# Substitutions in a minibinder against a homing nuclease

Target, a homing nuclease or one domain of it: MKEMWLKLDNNYSVSNLGRVKSFLKNSGGNILKQSTDNYGYKRVGIKGQDGKWKIVQVHRLVAKLFCDGQFEGAVVNHLDEDKSNNNFLNLKWCTLKENNNYGTAIERMRNKKSQPIYSLNPINGEVTFYKSMTEAEKQGYHSGHISACCKGKQRTHKGLSWHKI

Starting minibinder, 89 residues: MRRRFRIDLRASSDPQEVFQSFLRRYRRLRRRFDPNSPAQDLLELAGFGILFEVLPDLLEADEGDTITFTIDIDDDAGVVRLRRRFRRR

Here is the predicted structure of the unmutated complex.
């Protein structure tokens, strides 16, 4: 998955993979080291526009910029229950009353015991998403070779790169 | 079911503008499907594909350029194809 950076403010950017970059020391930015609180959540120190330092939760920053569905009083849930996994695909805005019945597409596919994958054609840039390995096999690809690509043991299969989501 | 959609996005150096423009188009597209349709999962995957494989390139393109994304959803096959084409202003 390609890393994408969105601006939080003039001094900070956040990536879809859960990294936070500060531009306070240089224009190229520095990746902030993250601490873990008593509950297992990743945190970073951010200097606010008022000049005051505050500690903020990384998963909330990522969800604010990358996840649809924020509302007043919403909390951010880690779909795989790993509080260190702040990839935006693992995050969802929800209420305390909300059941997990309407998670992300990734969560719904994992709950069906499938692993969604995608291929990238390096010549034309076409991206093809498959709900699981089975769907790719139906399109004429070999699951063993796809798995090897996803594990980094093989670079391509039938001219495509293959990736887990 | 098989459906094809186009989303036209304008290049900008402001990633928030690009992301919000995409979200507006994506929400409009999702409303055209039954909320319980299997296509909703594939449409969400297509939206993430645009965000993570293509939008970074849009942020580096010249201001005012347009990217057309063609999204081809084949729900029976469980496949989404995403193509992009740049257009110069």
């Amino acid at each position: 998955m390609k890393e994408m950076w969105l601006k939080l403010d003039n001094n900070y950017s956040v990536s879809n993979l859960g990294r936070v970059k500060s531009f306070l020391k240089n224009s190229g930015g520095n990746i902030l080291k993250q601490s873990t609180d008593n509950y297992g959540y990743k945190r970073v120190g951010i200097k606010g526009q008022d000049g005051k330092w505050k500690i903020v939760q990384v998963h909330r920053l990522v969800a604010k910029l990358f996840c649809d569905g924020q509302f007043e009083g919403a909390v951010v849930n880690h779909l795989d229950e790993d509080k260190s996994n702040n990839n935006f695909l693992n995050l969802k805005w929800c209420t305390l009353k909300e059941n997990n019945n309407y998670g992300t597409a990734i969560e719904r596919m994992r709950n069906k015991k499938s692993q969604p994958i995608y291929s990238l054609n390096p010549i034309n840039g076409e991206v093809t998403f498959y709900k699981s390995m089975t769907e790719a096999e139906k399109q004429g690809y070999h699951s063993g070779h796809i798995s090897a690509c996803c594990k980094g043991k093989q670079r391509t299969h039938k001219g495509l790169s293959w990736h887990k989501i | 079911m098989r459906r094809r959609f186009r989303i036209d996005l304008r290049a900008s150096s402001d990633p928030q503008e690009v992301f919000q423009s995409f979200l507006r188009r994506y929400r409009r597209l999702r409303r055209r499907f039954d909320p319980n349709s299997p296509a909703q999962d594939l449409l969400e995957l297509a939206g993430f594909g645009i965000l993570f494989e293509v939008l970074p390139d849009l942020l580096e393109a010249d201001e005012g350029d347009t990217i057309t994304f063609t999204i081809d959803i084949d729900d029976d096959a469980g496949v989404v194809r995403l193509r992009r084409r740049f257009r110069r202003r």

At the start, the binder's strand 3 paired edge to edge with the target strand running from V127 toward K131. Binder helix 2 lay against target A105, R108, M109 and F129 and reached over to M1 and F88, while helix 1 met target L6, F66 and D68.

All structures and rankings here came from prediction, with nothing measured in an assay. Each mutant was built on and compared with the best design so far, called the reference.

## 1. F52->L

F52->L ranked about the same, so the reference stayed. Binder F52, in helix 2, had rested against target M1, N16 and F88. The mutant could not be placed reliably, but the tie suggested that the ring contributed little.

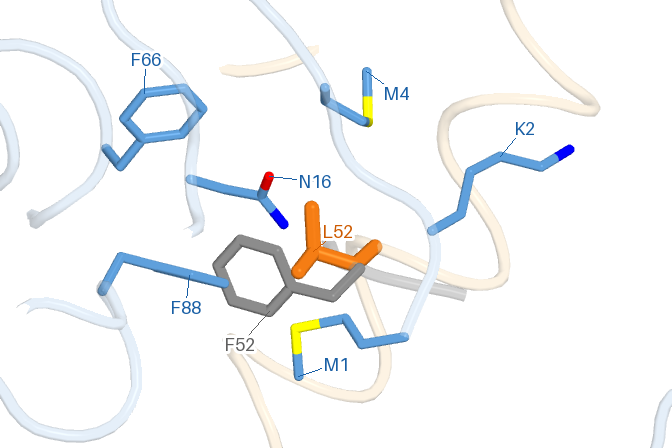
F52->L near target M1, N16 and F88, with the old side chain gray, the new one orange and target residues blue. Only one of the repeated predictions is pictured each time, with dashes for its possible hydrogen bonds; some don't hold up in repeat predictions, and the text doesn't count them.

## 2. L82->Q

L82->Q ranked worse. In strand 3, binder L82 had met target V127 through both backbone hydrogen bonding and side-chain packing. The new binding mode was uncertain, though a polar amide probably suited that greasy spot poorly.

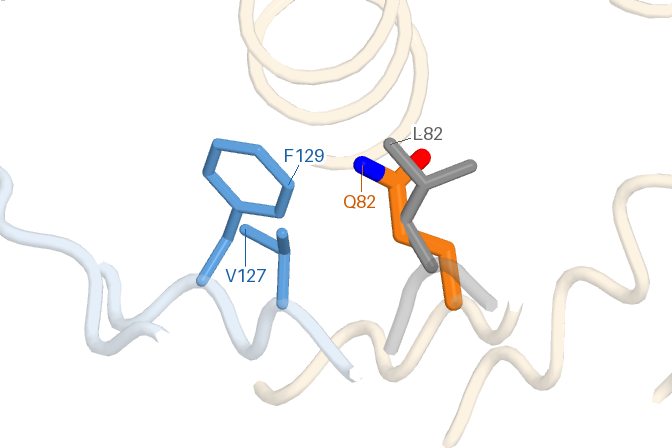
L82->Q beside target V127 and F129.

## 3. L82->M/R83->Y

L82->M/R83->Y also ranked worse, with no dependable placement. Methionine offered target V127 a more flexible partner, and tyrosine could not keep binder R83's salt bridge to target E126. Either change could have been responsible.

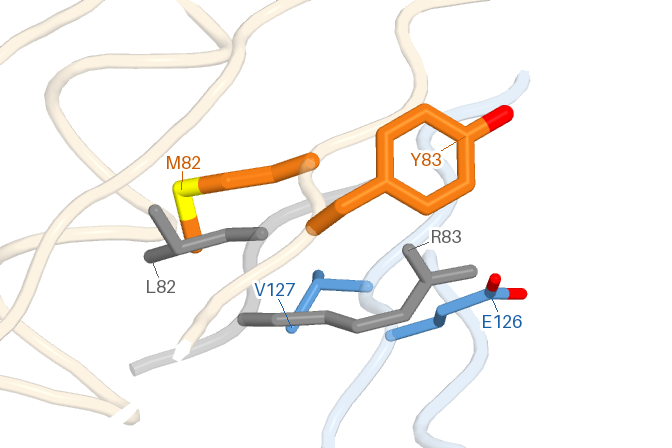
L82->M/R83->Y with target E126 and V127.

## 4. L51->E/E53->T

L51->E/E53->T ranked far better and became the reference. In helix 2, L51 had only grazed target M4, whereas E51 lay against target K97, a favorable charge pairing. T53 kept the contact with target V127 but gave up the hydrogen bond and packing with Y118.

The binder also moved: helix 1 gained target Q57, N99 and Y39, while the salt bridge to R108 and the backbone bond to K131 disappeared. Neither substitution could be credited alone.

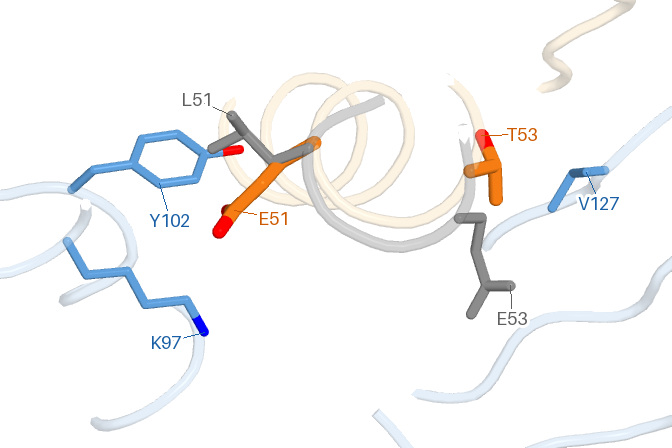
L51->E/E53->T near target K97, Y102 and V127, with the old binder laid onto the new pose.

## 5. E17->D/F22->G

E17->D/F22->G ranked worse. In helix 1, E17 had touched target Y39, uncomfortably near the like charge of D37, and F22 had leaned on target Y102. Neither replacement held a steady contact, and the binder shifted. Glycine may have cost both packing and helix stability.

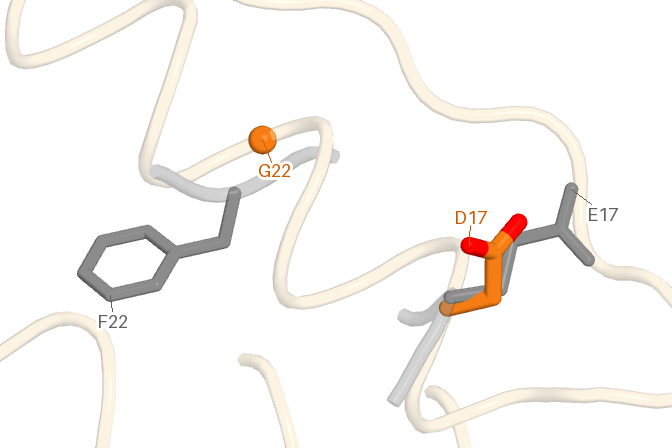
E17->D/F22->G, with no target residue close enough to draw.

## 6. L23->R/T53->H

With L23->R/T53->H the design ranked far better, making this the new reference. Binder L23 had sat against target N100 and Y102, while R23 merely brushed N101 and Y102. Position 53 traded target V127 for Y118, plausibly a good partner for the histidine ring.

Helix 1 let go of target Q57, N99 and Y39 as the binder moved. Binder D41 regained its salt bridge to target R108, and E44 its hydrogen bond to the A105 backbone. This reseating of helix 2 may have mattered as much as either side chain.

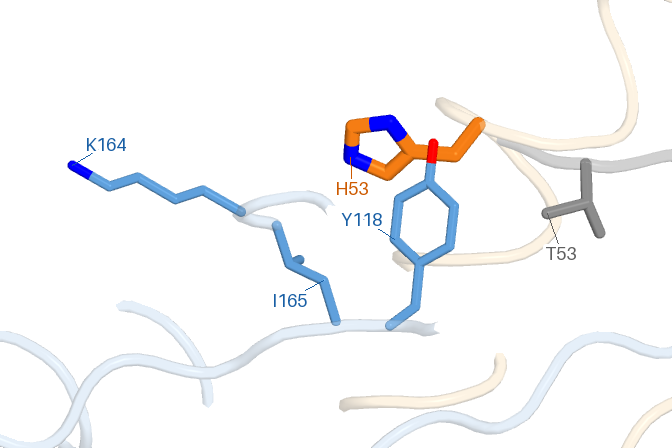
T53->H near target Y118, K164 and I165, with the old binder laid onto the new pose.

## 7. E44->H/G47->F

E44->H/G47->F ranked far worse. Binder E44 had accepted hydrogen bonds from the backbone of target T104 and A105, at the start of a helix, where negative charge is typically welcome. H44 kept only packing on A105. G47 had skimmed target Y102, but F47 found no steady partner, and its bulk perhaps contributed to the binder's shift.

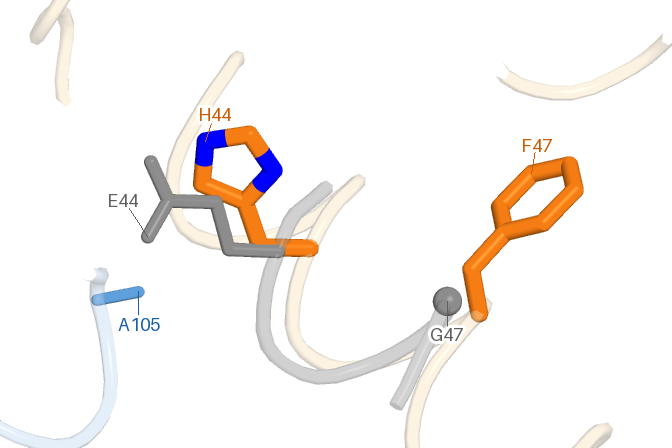
E44->H/G47->F by target A105, with the old binder laid onto the new pose.

## 8. R81->Y

R81->Y ranked better and was carried forward. This strand 3 position lost its hydrogen bond to target Q139 but still covered T128. Binder V54 gained target V127, and L45 exchanged F129 and I165 for A105. Tyrosine favors strands and may have offered T128 a better surface.

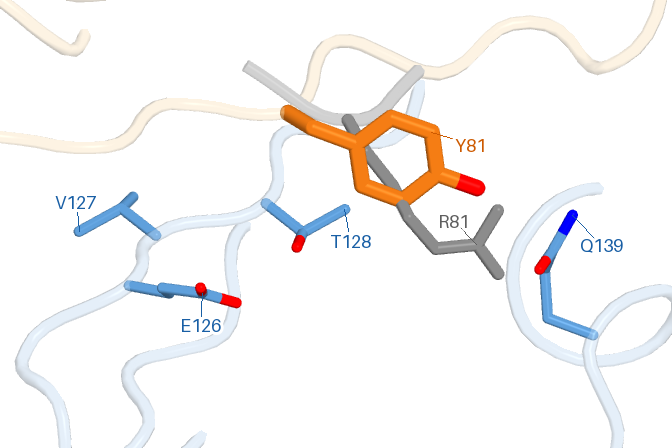
R81->Y with target T128 and Q139.

## 9. F48->E/H53->W

F48->E/H53->W ranked far worse and left the binding mode unresolved. Binder F48 had nestled among target Y102, I106 and I165, a hydrophobic patch likely to disfavor a charge. Tryptophan may also have been too large for the spot where H53 met target Y118.

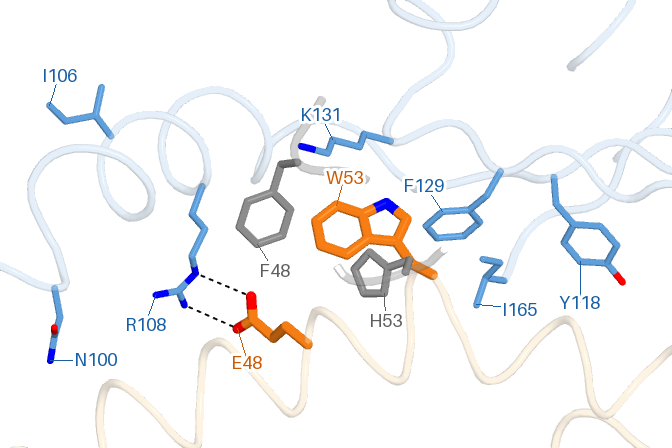
F48->E/H53->W near target I106, Y118 and I165.

## 10. F22->R/A46->D

F22->R/A46->D likewise ranked far worse, without a trustworthy placement. Binder F22 had only a glancing contact with target Y102, but A46 had sat directly on target F129. A carboxylate against that ring seemed the likelier problem, although it was not tested alone.

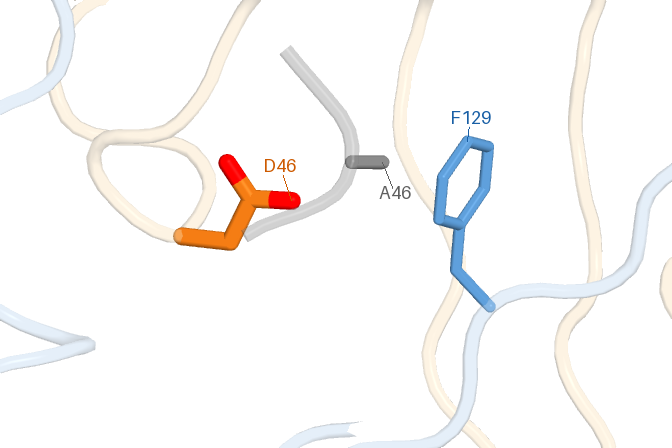
A46->D by target F129, with the mutant laid onto the earlier pose.

## 11. E44->D/V80->A

E44->D/V80->A ranked level with the reference and was not kept. The shorter D44 lost the hydrogen bond to target A105 and touched Y102 instead. A80 preserved both backbone pairing and packing with target F129. As the binder shifted, its L45 picked up target F129, Y130 and I165, possibly offsetting the losses.

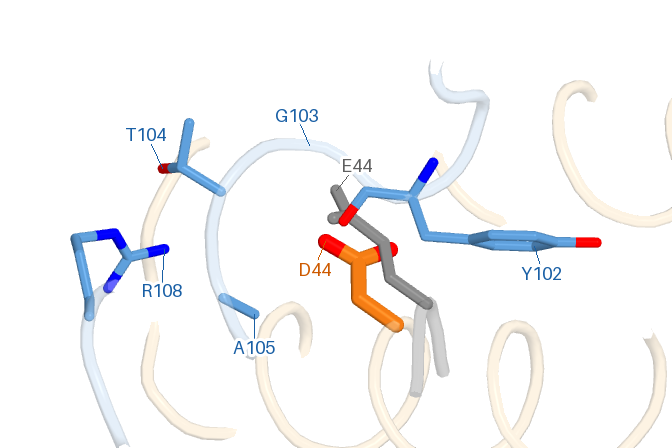
E44->D near target Y102, A105 and R108.

## 12. Q20->R/V80->G

The Q20->R/V80->G mutant ranked far worse and could not be positioned with confidence. Binder Q20 had no lasting target contact, so suspicion fell on position 80. Unlike alanine, glycine leaves no side chain for target F129 and tends to destabilize strands.

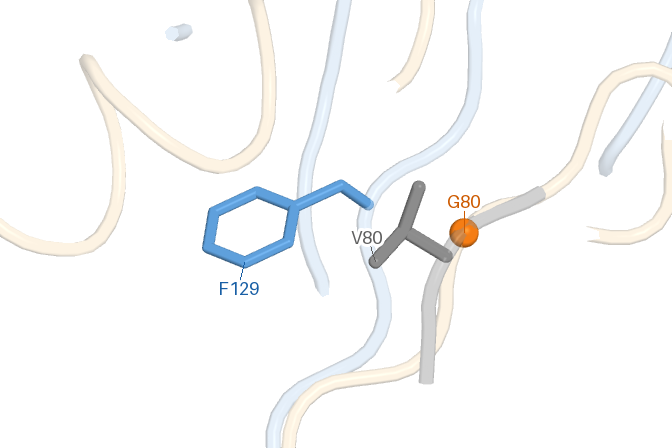
V80->G by target F129, with the mutant laid onto the earlier pose.

## 13. E44->K/R84->M

E44->K/R84->M ranked worse. Binder K44 touched target Y102 and A105 without the backbone hydrogen bond, and brought positive charge toward R108. At the end of strand 3, M84 lost arginine's hydrogen bond to the target G125 backbone. Either loss could have mattered.

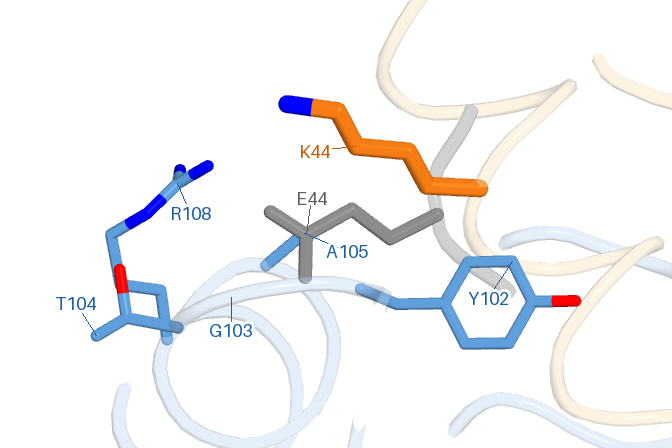
E44->K near target Y102, A105 and R108.

## 14. Q20->H/L82->Y

For Q20->H/L82->Y, the design ranked far worse and its placement was unclear. Binder Q20 had no regular partner, whereas L82 had fitted against target V127 and F129. A bulky, hydroxyl-tipped ring there was the more probable cause.

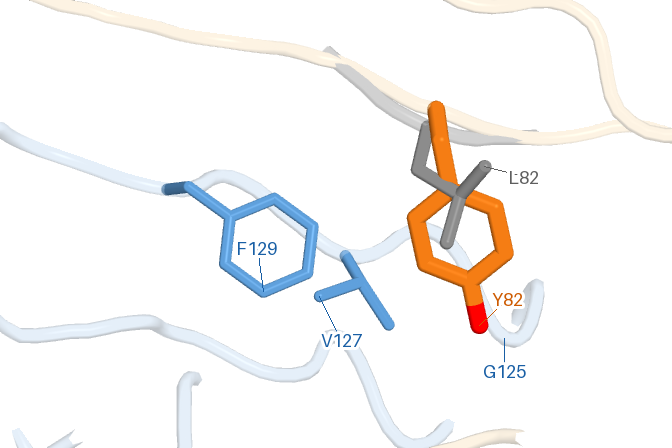
L82->Y near target V127 and F129, with the mutant laid onto the earlier pose.

## 15. L82->F

L82->F ranked worse. Binder F82 kept its backbone bond and packing with target V127 but lost F129. The binder shifted, and its R84 released target G125. Apparently the position needed leucine's shape as well as its hydrophobicity.

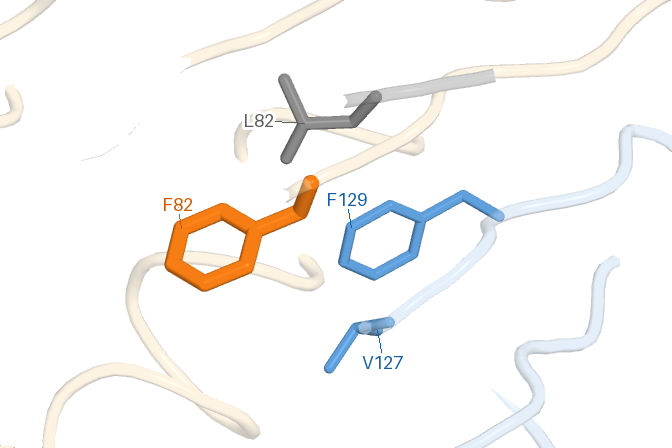
L82->F beside target V127 and F129.

## 16. G47->A/V79->A

G47->A/V79->A ranked about the same, leaving the reference in place. Binder A47 made fuller contact with target Y102, and A79 still touched target Y130. In the shifted complex, binder Y26 and R30 hydrogen-bonded to the Y102 backbone, yet the added contacts brought no net gain.

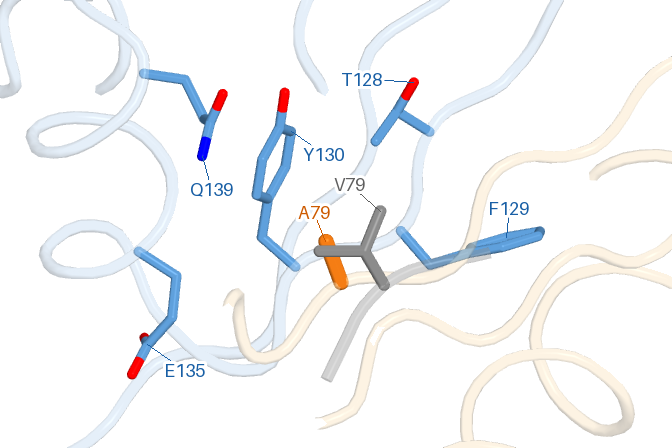
V79->A near target Y130, E135 and Q139.

## What the predictions favor

Mutant 8 was the best overall. It carried L23->R/L51->E/E53->H/R81->Y, ranked far better than the start and had a confidently modelled interface.

Final sequence: MRRRFRIDLRASSDPQEVFQSFRRRYRRLRRRFDPNSPAQDLLELAGFGIEFHVLPDLLEADEGDTITFTIDIDDDAGVVYLRRRFRRR

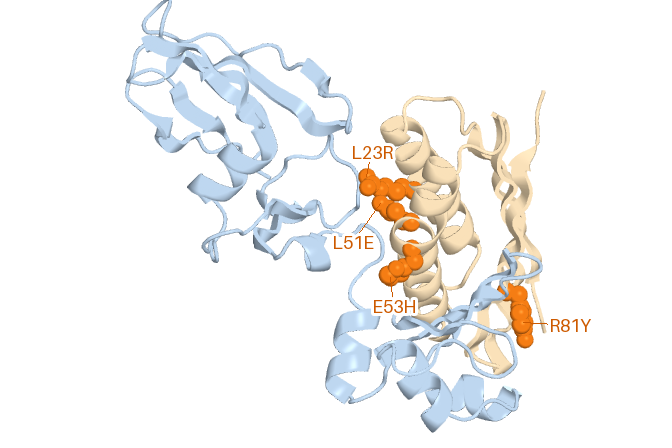
The final complex, with the target pale blue, the binder pale orange and side chains that differ from the start as orange spheres.

The predictions favored a binder strand paired with the target backbone at V127, F129 and K131. Along it, they preferred leucine at 82, a small hydrophobic side chain at 80 and tyrosine at 81 over target T128.

On binder helix 2, the favored design set nonpolar L45, A46, F48 and I50 against the surface formed by target I106, M109, F129 and I165, with H53 on target Y118. Acidic D41 and E44 met target R108 and the A105 backbone.

Avoid replacing binder L82, since even another hydrophobic residue ranked worse. On the weaker evidence of paired substitutions, also avoid charge at 46 or 48, glycine at 22 or 80, large rings at 47 or 53, and losing the acid at 44.